Mutating a minibinder against a DNA binding domain

A protein surface that mixes oily side chains, charges and exposed backbone poses a chemical problem: a partner must displace water from it while making up for the hydrogen bonds that water supplied. Here the surface belonged to a DNA binding domain, and the partner was an 86-residue minibinder. All structures were computed, and every effect on binding is a prediction, not a measurement.

Target sequence: MSDRWVSVEEIAEYLGVSKDTVYGWIAKKDMPAHKVGRLWKFKTDEVDDWVRNGKASDDQKENEAAEPVSHKRKHAGGEKADG

Starting binder: GEELLSAISGTRFLIRRKRNQLRRLRKSLDSPENRRRFRRVLRNMRKNRRELRALLRKAGLAEAAEAEEAAAEAEEEEEEAALAAQ

Co-folded model of the target and the binder:
Amino acid sequence: MSDRWVSVEEIAEYLGVSKDTVYGWIAKKDMPAHKVGRLWKFKTDEVDDWVRNGKASDDQKENEAAEPVSHKRKHAGGEKADG
Amino acid sequence: GEELLSAISGTRFLIRRKRNQLRRLRKSLDSPENRRRFRRVLRNMRKNRRELRALLRKAGLAEAAEAEEAAAEAEEEEEEAALAAQ
Repeated sequence: MSDRWVSVEEIAEYLGVSKDTVYGWIAKKDMPAHKVGRLWKFKTDEVDDWVRNGKASDDQKENEAAEPVSHKRKHAGGEKADG
Repeated sequence: GEELLSAISGTRFLIRRKRNQLRRLRKSLDSPENRRRFRRVLRNMRKNRRELRALLRKAGLAEAAEAEEAAAEAEEEEEEAALAAQ
């Protein structure tokens, strides 16, 4: 039903994760994202497909809560326009 | 194979995150805004649960899919009761 574009805050809520996790997934796991103006926007259908392809779970998430969450946008390439 | 197992694992992770969000929101359901958030999270979690069952069946794990359905029904009954108590 909904083909609308959602923001980073909305997709983070949709997935149940933090915005930092979303930025990390854009940078490291090719989460589908589109720039519209200076903002990232998402389509939930594309993100759902991406989850179904096994990318959201990075192969260690169930096993290894050990990794810290320094999802700083270090390399993010999240390219929000100026960074 | 491994793509499917990773998808199952990722979907379980998302459900777990949302379960934690619902637990937190339950503490302040007297706020209309928090009730709206609670309903959104619950709707999104139901979608994740349907996807998880589909993934489990695709992986040949039909008994696990049935167990997930039963667990989801029990949890949803509790969450709806929390909203109704408002």

The binder's first helix lay along target Leu15, Trp25, Val51 and neighboring loops, while its second faced target Glu13, Tyr14, Asp48 and Arg52. Each trial mutated the best binder so far, called the reference, which at first was the starting design.

Trial 1 combined Phe13→Met and Glu51→Gln. In the first helix, binder Phe13 had rested on target Val17 and Trp25; in the second, Glu51 had formed a salt bridge with target Arg52. The variant was flagged as probably binding more loosely than the reference. It could not be placed reliably on the target, so the loss of either the ring or the charge remained a possible cause.

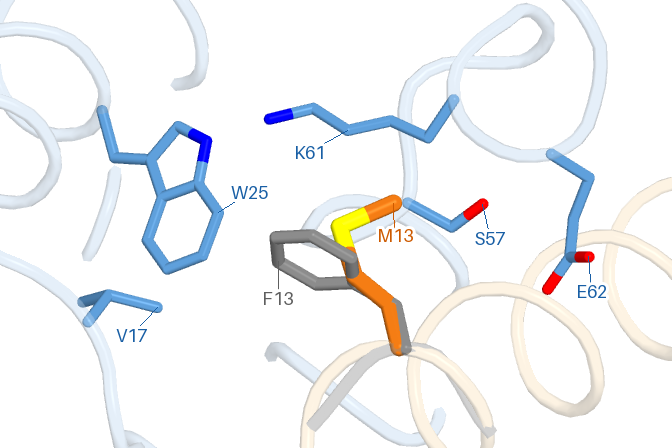
Phe13→Met on the earlier pose near target Val17 and Trp25, with the old side chain gray, the new one orange and target residues blue. Each close-up shows one of several predicted models, with close polar atoms joined by dashes; some don't hold up in repeat predictions, and the text doesn't count them.

Trial 2 made Glu3→His, Arg12→Lys, Arg17→Tyr and Lys18→Tyr in the first helix. Binder Glu3 and Arg12 had contributed little contact, but Arg17 had hydrogen-bonded to the backbone of target Gly16, and Lys18 to that of target Tyr14 and Leu15. Engineered into the reference, the mutations loosened predicted binding. No dependable pose emerged; perhaps rigid tyrosines could not reach the backbone as the flexible donors had.

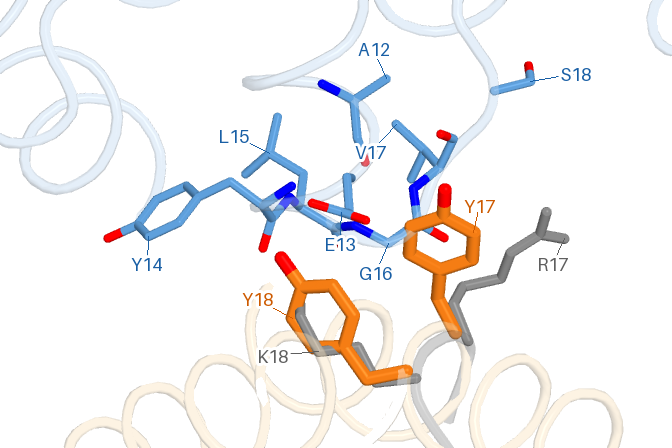
Arg17→Tyr and Lys18→Tyr on the earlier pose, beside target Tyr14, Leu15 and Gly16.

Trial 3 paired Leu14→Ile with Gln21→Asn. These first-helix residues had touched target Leu15 and Val51, and target Gly16, respectively. With the pair, computed affinity fell, and the binder's placement became uncertain. Isoleucine branches closer to the backbone than leucine and may have fitted the hydrophobic patch less well.

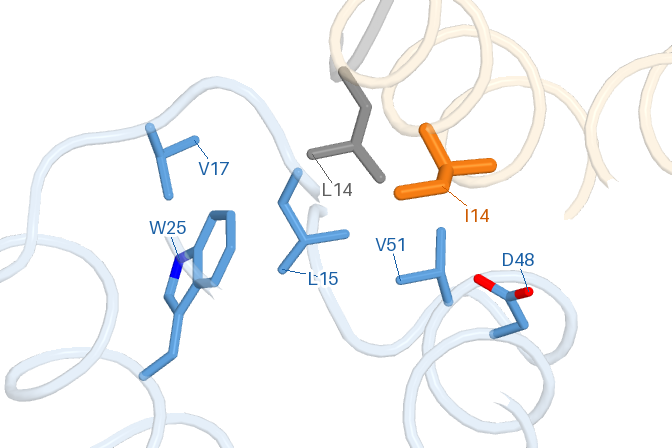
Leu14→Ile near target Leu15, Trp25 and Val51.

Trial 4 introduced Ala7→Val, Leu14→Phe, Arg37→Gln and Glu51→Arg. Binder Ala7 and Glu51 had met target Arg52, Leu14 had covered target Leu15 and Val51, and Arg37 had grazed target Glu13. What followed for modeled binding was impairment. The new contacts were unresolved, though crowding or repulsion from target Arg52 seemed plausible.

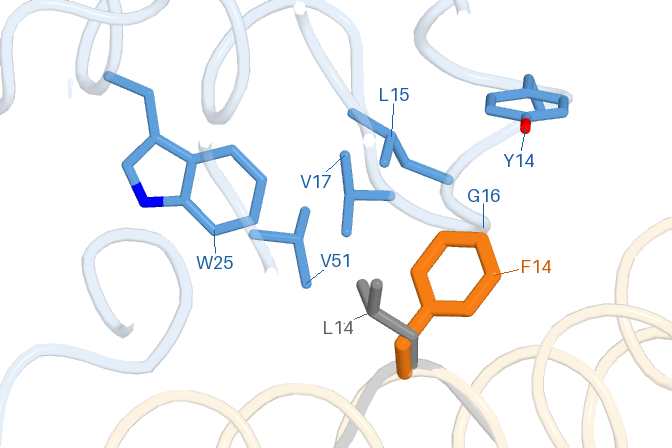
Leu14→Phe on the earlier pose, near target Leu15 and Val51.

Trial 5 tested Ser6→Tyr, Phe13→Ser, Arg37→Gln and Asn44→Phe. Besides the contacts of binder Phe13 and Arg37 already described, Ser6 had lain against target Gly54 and Asn44 against target Tyr14. In the calculation, the set appeared to compromise binding, and gave no trustworthy complex. Serine at binder position 13 may have left target Trp25 uncovered, but its effect was not isolated.

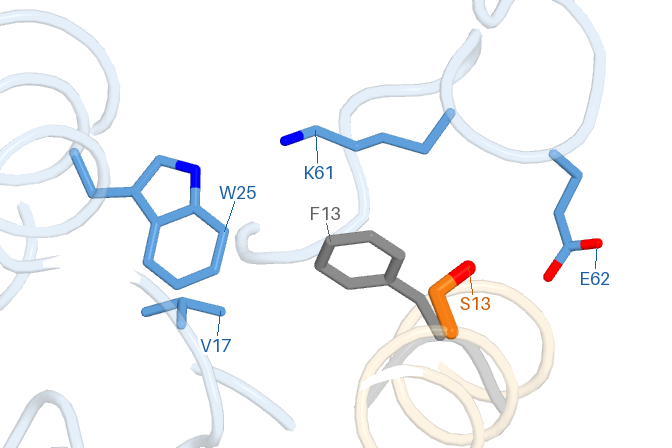
Phe13→Ser on the earlier pose, near target Val17 and Trp25.

Trial 6 made Glu3→Gln, Gly10→Met, Phe13→Tyr and Arg17→Asn along the first helix. Binder Glu3 had brushed target Asn53 and Gly54, and Gly10 had just reached target Ser57; Phe13 and Arg17 had their starting contacts. This variant was flagged as probably binding far more tightly, and it became the reference.

The new Met10 nestled against target Trp25, Val51 and Ala56. Binder Tyr13 kept target Trp25 but not Val17, Asn17 retained the bond to target Gly16, and Gln3 remained peripheral. Filling a hydrophobic gap left by glycine, with a residue that also favors helices, was an attractive explanation, although the gain belonged to the whole set.

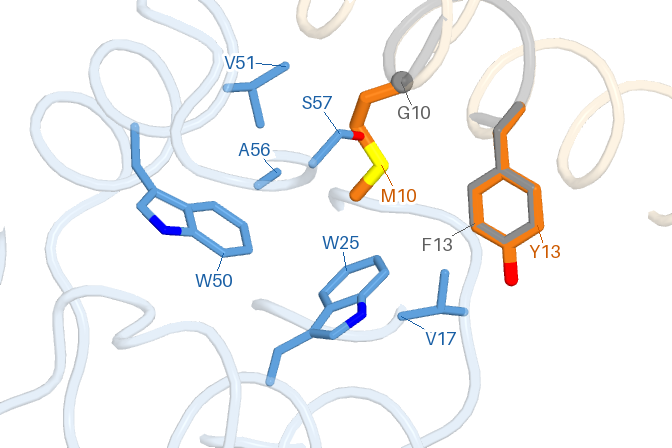
Phe13→Tyr and Gly10→Met near target Trp25, Val51 and Ala56, with the old binder laid onto the new pose.

Trial 7 put Lys47→His and Asn48→His into the second helix. Binder Lys47 had hydrogen-bonded to target Tyr14 and paired with the charge of target Asp48, whereas binder Asn48 had no regular partner. Built into the reference, the mutations greatly loosened predicted binding. With no reliable pose, the lost salt bridge was only a suspect, and either histidine could have contributed.

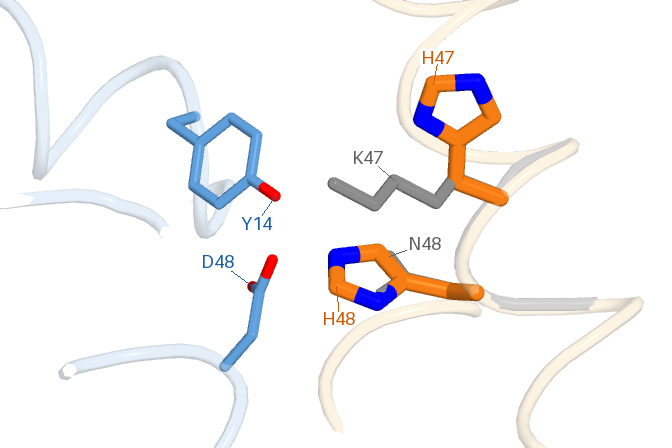
Lys47→His and Asn48→His on the earlier pose, facing target Tyr14 and Asp48.

Trial 8 joined Gln3→Met, at the fringe near target Asn53 and Gly54, with Lys47→Tyr, again replacing the partner of target Tyr14 and Asp48. With these mutations, expected affinity fell sharply. The geometry was undetermined, but tyrosine may have been too bulky to serve those polar partners.

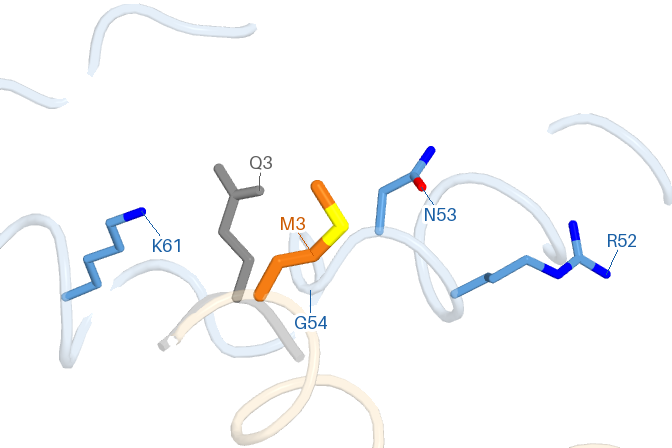
Gln3→Met on the earlier pose, near target Asn53 and Gly54.

Trial 9 changed the binder by Ser6→Lys and Gln21→Asn. The serine had rested on target Gly54 and Ser57, and the glutamine had skimmed target Gly16. The predicted consequence was enhanced binding, and both mutations were carried forward. Binder Lys6 stayed against target Gly54 and gained a salt bridge to target Asp58, while Asn21 remained marginal. A positive charge probably suited this acidic stretch, even though binder Asn17 lost its backbone hydrogen bond and Glu51 kept only its salt bridge to target Arg52.

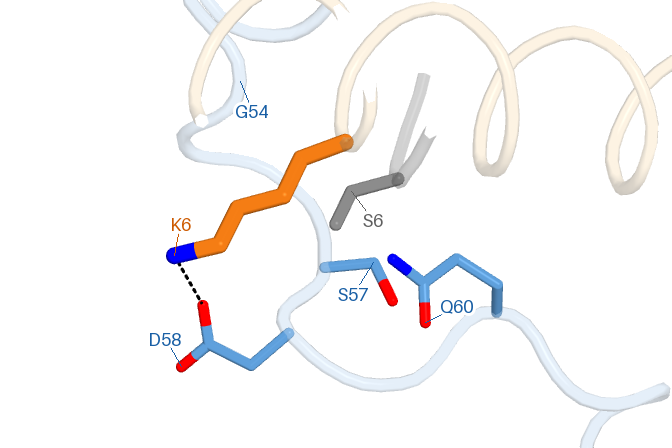
Ser6→Lys beside target Gly54, Ser57 and Asp58.

Trial 10 tried Lys47→Arg and Glu51→Asp, replacing the salt-bridge partners of target Asp48 and Arg52. In the model, the pair appeared neutral, so the reference stood. The bridges and the hydrogen bond to target Tyr14 survived, although binder Arg47 approached the like charge of target Arg52. Preserving the charges apparently allowed some freedom in length.

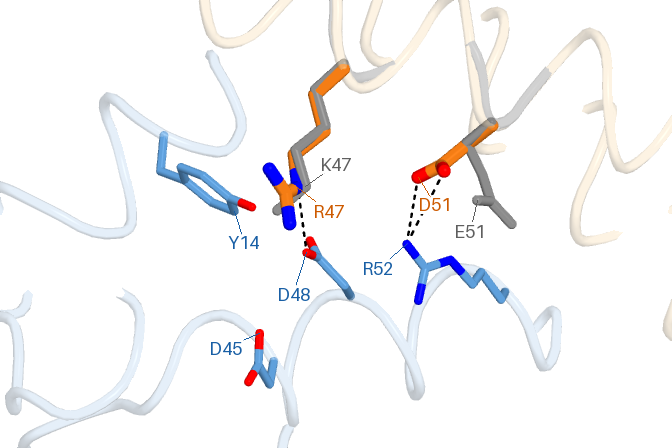
Lys47→Arg and Glu51→Asp near target Tyr14, Asp48 and Arg52, with the old binder laid onto the new pose.

Trial 11 combined Gln3→Thr, Leu14→Met, Asn21→Ala and Asn44→Phe. Binder Leu14 had contacted target Leu15 and Asn44 target Tyr14; the others had made only glancing contact. The variant was flagged as probably binding far more loosely than the reference. Yet binder Thr3 met target Asn53, Met14 touched target Tyr14 and Leu15, and Phe44 lay on target Tyr14. Binder Asn17 even regained its hydrogen bond, though Ala21 had no partner and Lys18 stopped packing against target Leu15. These contacts did not explain so large a loss.

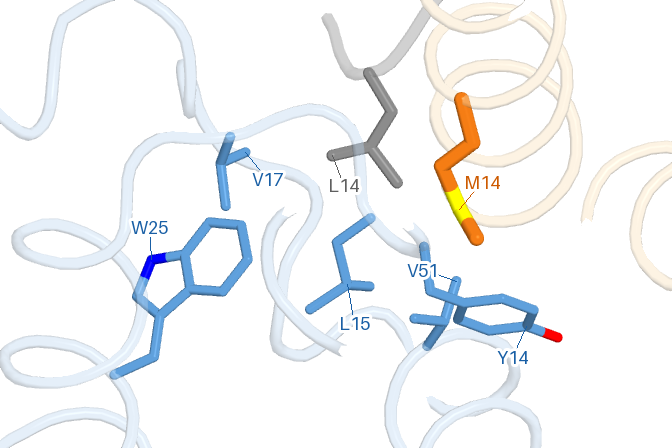
Leu14→Met near target Tyr14, Leu15 and Val51.

Trial 12 made Leu14→His and Glu51→Phe, at residues that had engaged target Leu15 and Arg52, respectively. Introduced into the reference, they severely loosened predicted binding and left no credible pose. Either a polar ring against a hydrophobic patch or the removal of a salt bridge could have been costly.

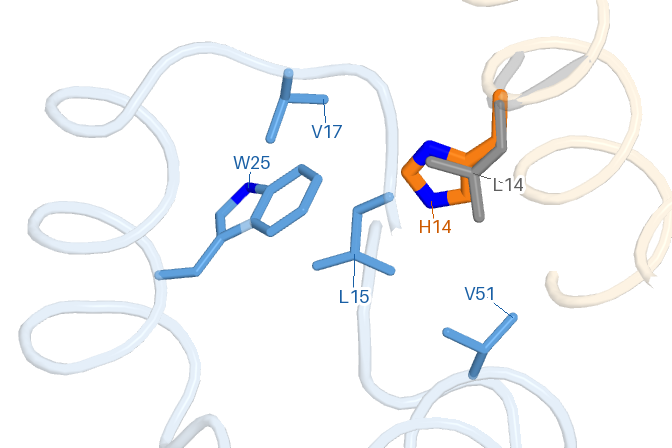
Leu14→His on the earlier pose, near target Leu15, Val17 and Trp25.

Trial 13 paired Lys18→Met with Leu55→Ala. Binder Lys18 had bonded to the backbone of target Tyr14 and Leu15, while Leu55 had scarcely reached target Arg52. With the pair, computed affinity dropped steeply. The arrangement was uncertain, but methionine's side chain cannot donate hydrogen bonds, which probably mattered.

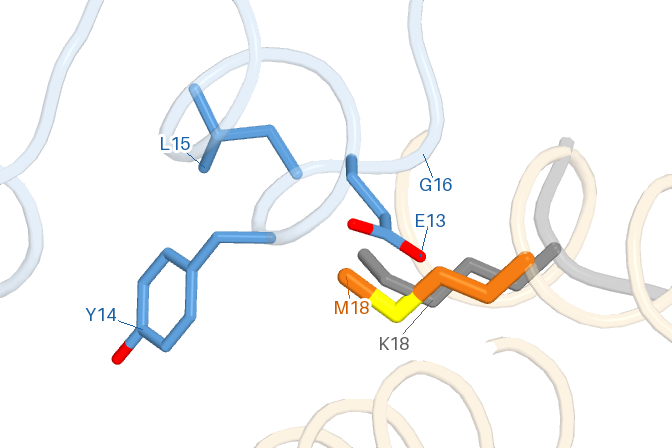
Lys18→Met beside target Tyr14, Leu15 and Gly16.

Trial 14 changed the binder by Lys6→Asp and Arg16→Ile. The lysine had bridged to target Asp58, and the arginine had lightly touched target Glu62. What followed was a large predicted impairment. Binder Asp6 kept target Gly54 without the bridge, Ile16 found no lasting partner, and Asn17 settled against target Gly16. Losing positive charge and adding an acid near an acidic segment was a likely cause.

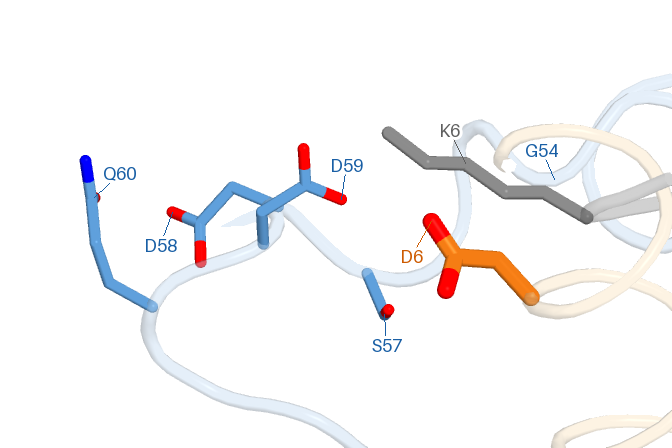
Lys6→Asp near target Gly54, Asp58 and Asp59.

Trial 15 tested Lys6→Arg, Lys18→Arg, Arg37→Ala and Glu51→Phe. On the target, the old residues had respectively engaged Asp58, the backbone of Tyr14 and Leu15, Glu13 (faintly) and Arg52. According to the model, the set appeared to compromise binding badly, with no settled placement. The new arginines preserved charge, so suspicion fell on the loss of binder Glu51, without excluding the others.

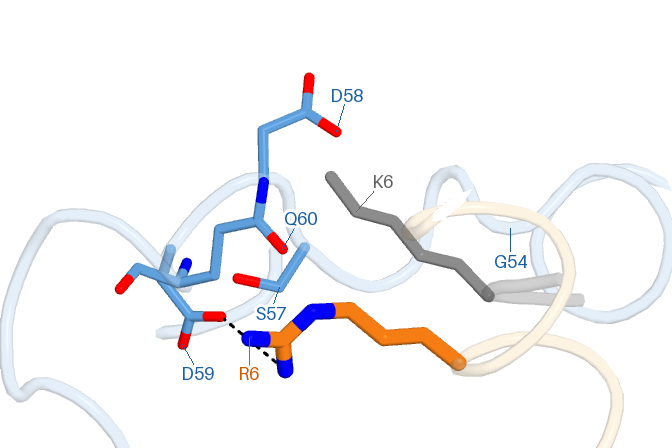
Lys6→Arg near target Gly54, Ser57 and Asp58.

Trial 16 made Lys6→Leu and Arg16→Tyr, replacing the bridge to target Asp58 and the light touch on target Glu62. This variant was flagged as probably much looser in its binding. The binder shifted: Leu6 lay on target Ser57, Tyr16 had no consistent contact, and Met10 left target Val51. As in trial 14, removing positive charge may have been the cost.

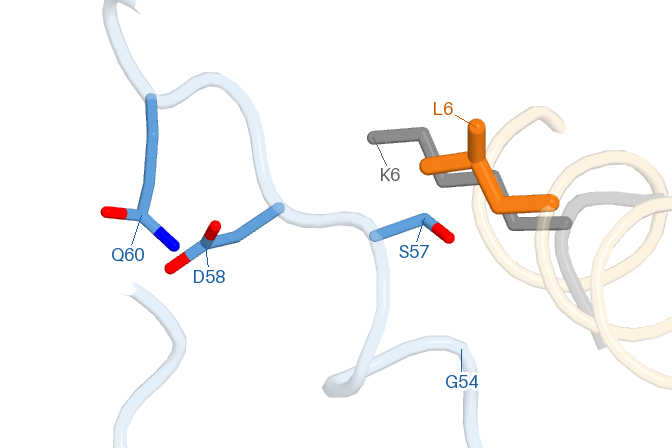
Lys6→Leu near target Gly54, Ser57 and Asp58.

Trial 17 combined Lys18→His and Lys47→His. The first lysine had bonded to the backbone of target Tyr14 and Leu15, and the second had engaged target Tyr14 and Asp48. Engineered into the reference, the mutations tightened predicted binding, and both were kept.

Binder His18 retained the backbone bond to target Tyr14 and leaned on target Leu15. Binder His47 hydrogen-bonded to target Tyr14 and Asp48 while packing against that tyrosine. Elsewhere, binder Asn44 gained a bond to the backbone of target Glu13 and Asn17 met target Gly16, although Lys6 lost its salt bridge. Compact rings that both pack and hydrogen-bond may have suited this region. Lys47→His had also been in trial 7, so that loss probably reflected Asn48→His or the different surrounding sequence.

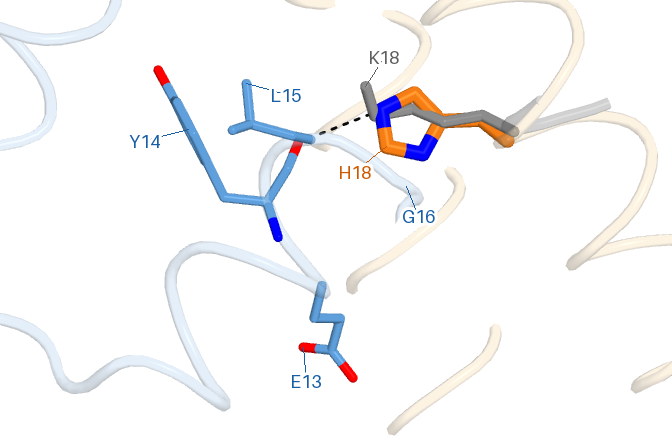
Lys18→His beside target Tyr14, Leu15 and Gly16.

Trial 18 introduced Met10→Lys and Glu51→Phe. By then the methionine lay on target Trp25, Ala56 and Ser57, and the glutamate still paired with target Arg52. With these mutations, modeled affinity fell a long way, and no convincing complex formed. Burying a charge against tryptophan may have hurt, but every variant containing Glu51→Phe had fared poorly, so the blame could not be divided.

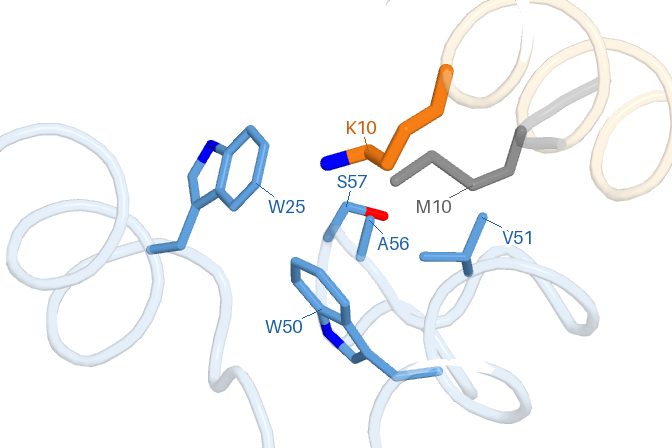
Met10→Lys near target Trp25, Ala56 and Ser57.

Trial 19 changed the binder by His18→Gln and Arg37→Pro. The histidine had engaged target Tyr14 and Leu15, and the arginine had grazed target Glu13. The predicted result was impaired binding. Binder Gln18 reproduced the histidine's contacts, but Pro37 had no stable partner, Asn44 lost its bond to target Glu13, and Lys6 came off target Ser57. Proline may have disturbed the second helix.

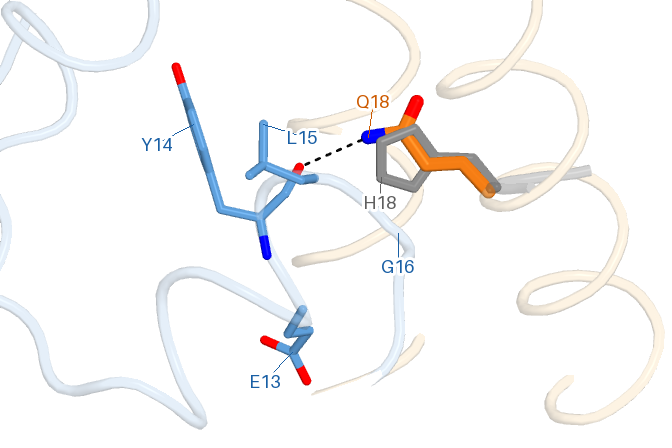
His18→Gln near target Glu13, Tyr14 and Leu15.

The best design overall came from trial 17 and was predicted to bind far better than the start, with a confidently modeled interface. It carried Glu3→Gln, Gly10→Met, Phe13→Tyr and Arg17→Asn from trial 6, Ser6→Lys and Gln21→Asn from trial 9, and Lys18→His and Lys47→His.

Final binder: GEQLLKAISMTRYLIRNHRNNLRRLRKSLDSPENRRRFRRVLRNMRHNRRELRALLRKAGLAEAAEAEEAAAEAEEEEEEAALAAQ

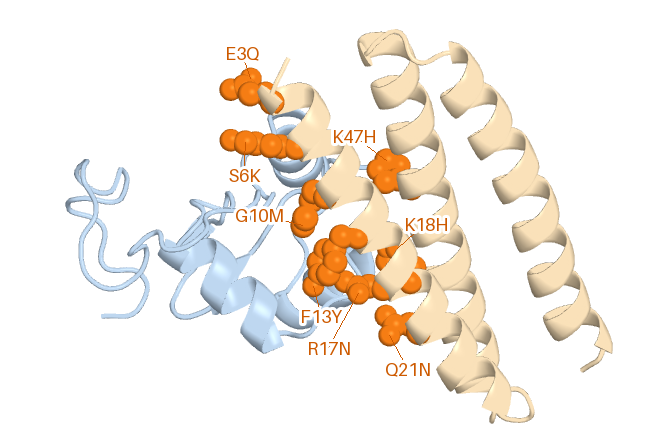
The final complex, with the target pale blue, the binder pale orange and side chains that differ from the start as orange spheres.

Because mutations always came in groups, the preferences of single positions remained inferences. The predictions favored a hydrophobic center on the binder's first helix: methionine at 10 and an aromatic ring at 13 against target Trp25, and leucine at 14 against target Leu15. Around it they favored hydrogen-bonding side chains at binder positions 18, 44 and 47, facing target Glu13, Tyr14 and Asp48, with histidines at 18 and 47 together doing best. Lysine at binder position 6 near the acidic loop and an acid at 51 opposite target Arg52 completed the pattern, while the untested binder Arg40 paired with target Glu13.

The predictions disfavored variants that put polar or charged residues in the binder's hydrophobic center, reshaped Leu14, removed the acid at 51, stripped positive charge from 6 and 16, or placed proline in the second helix.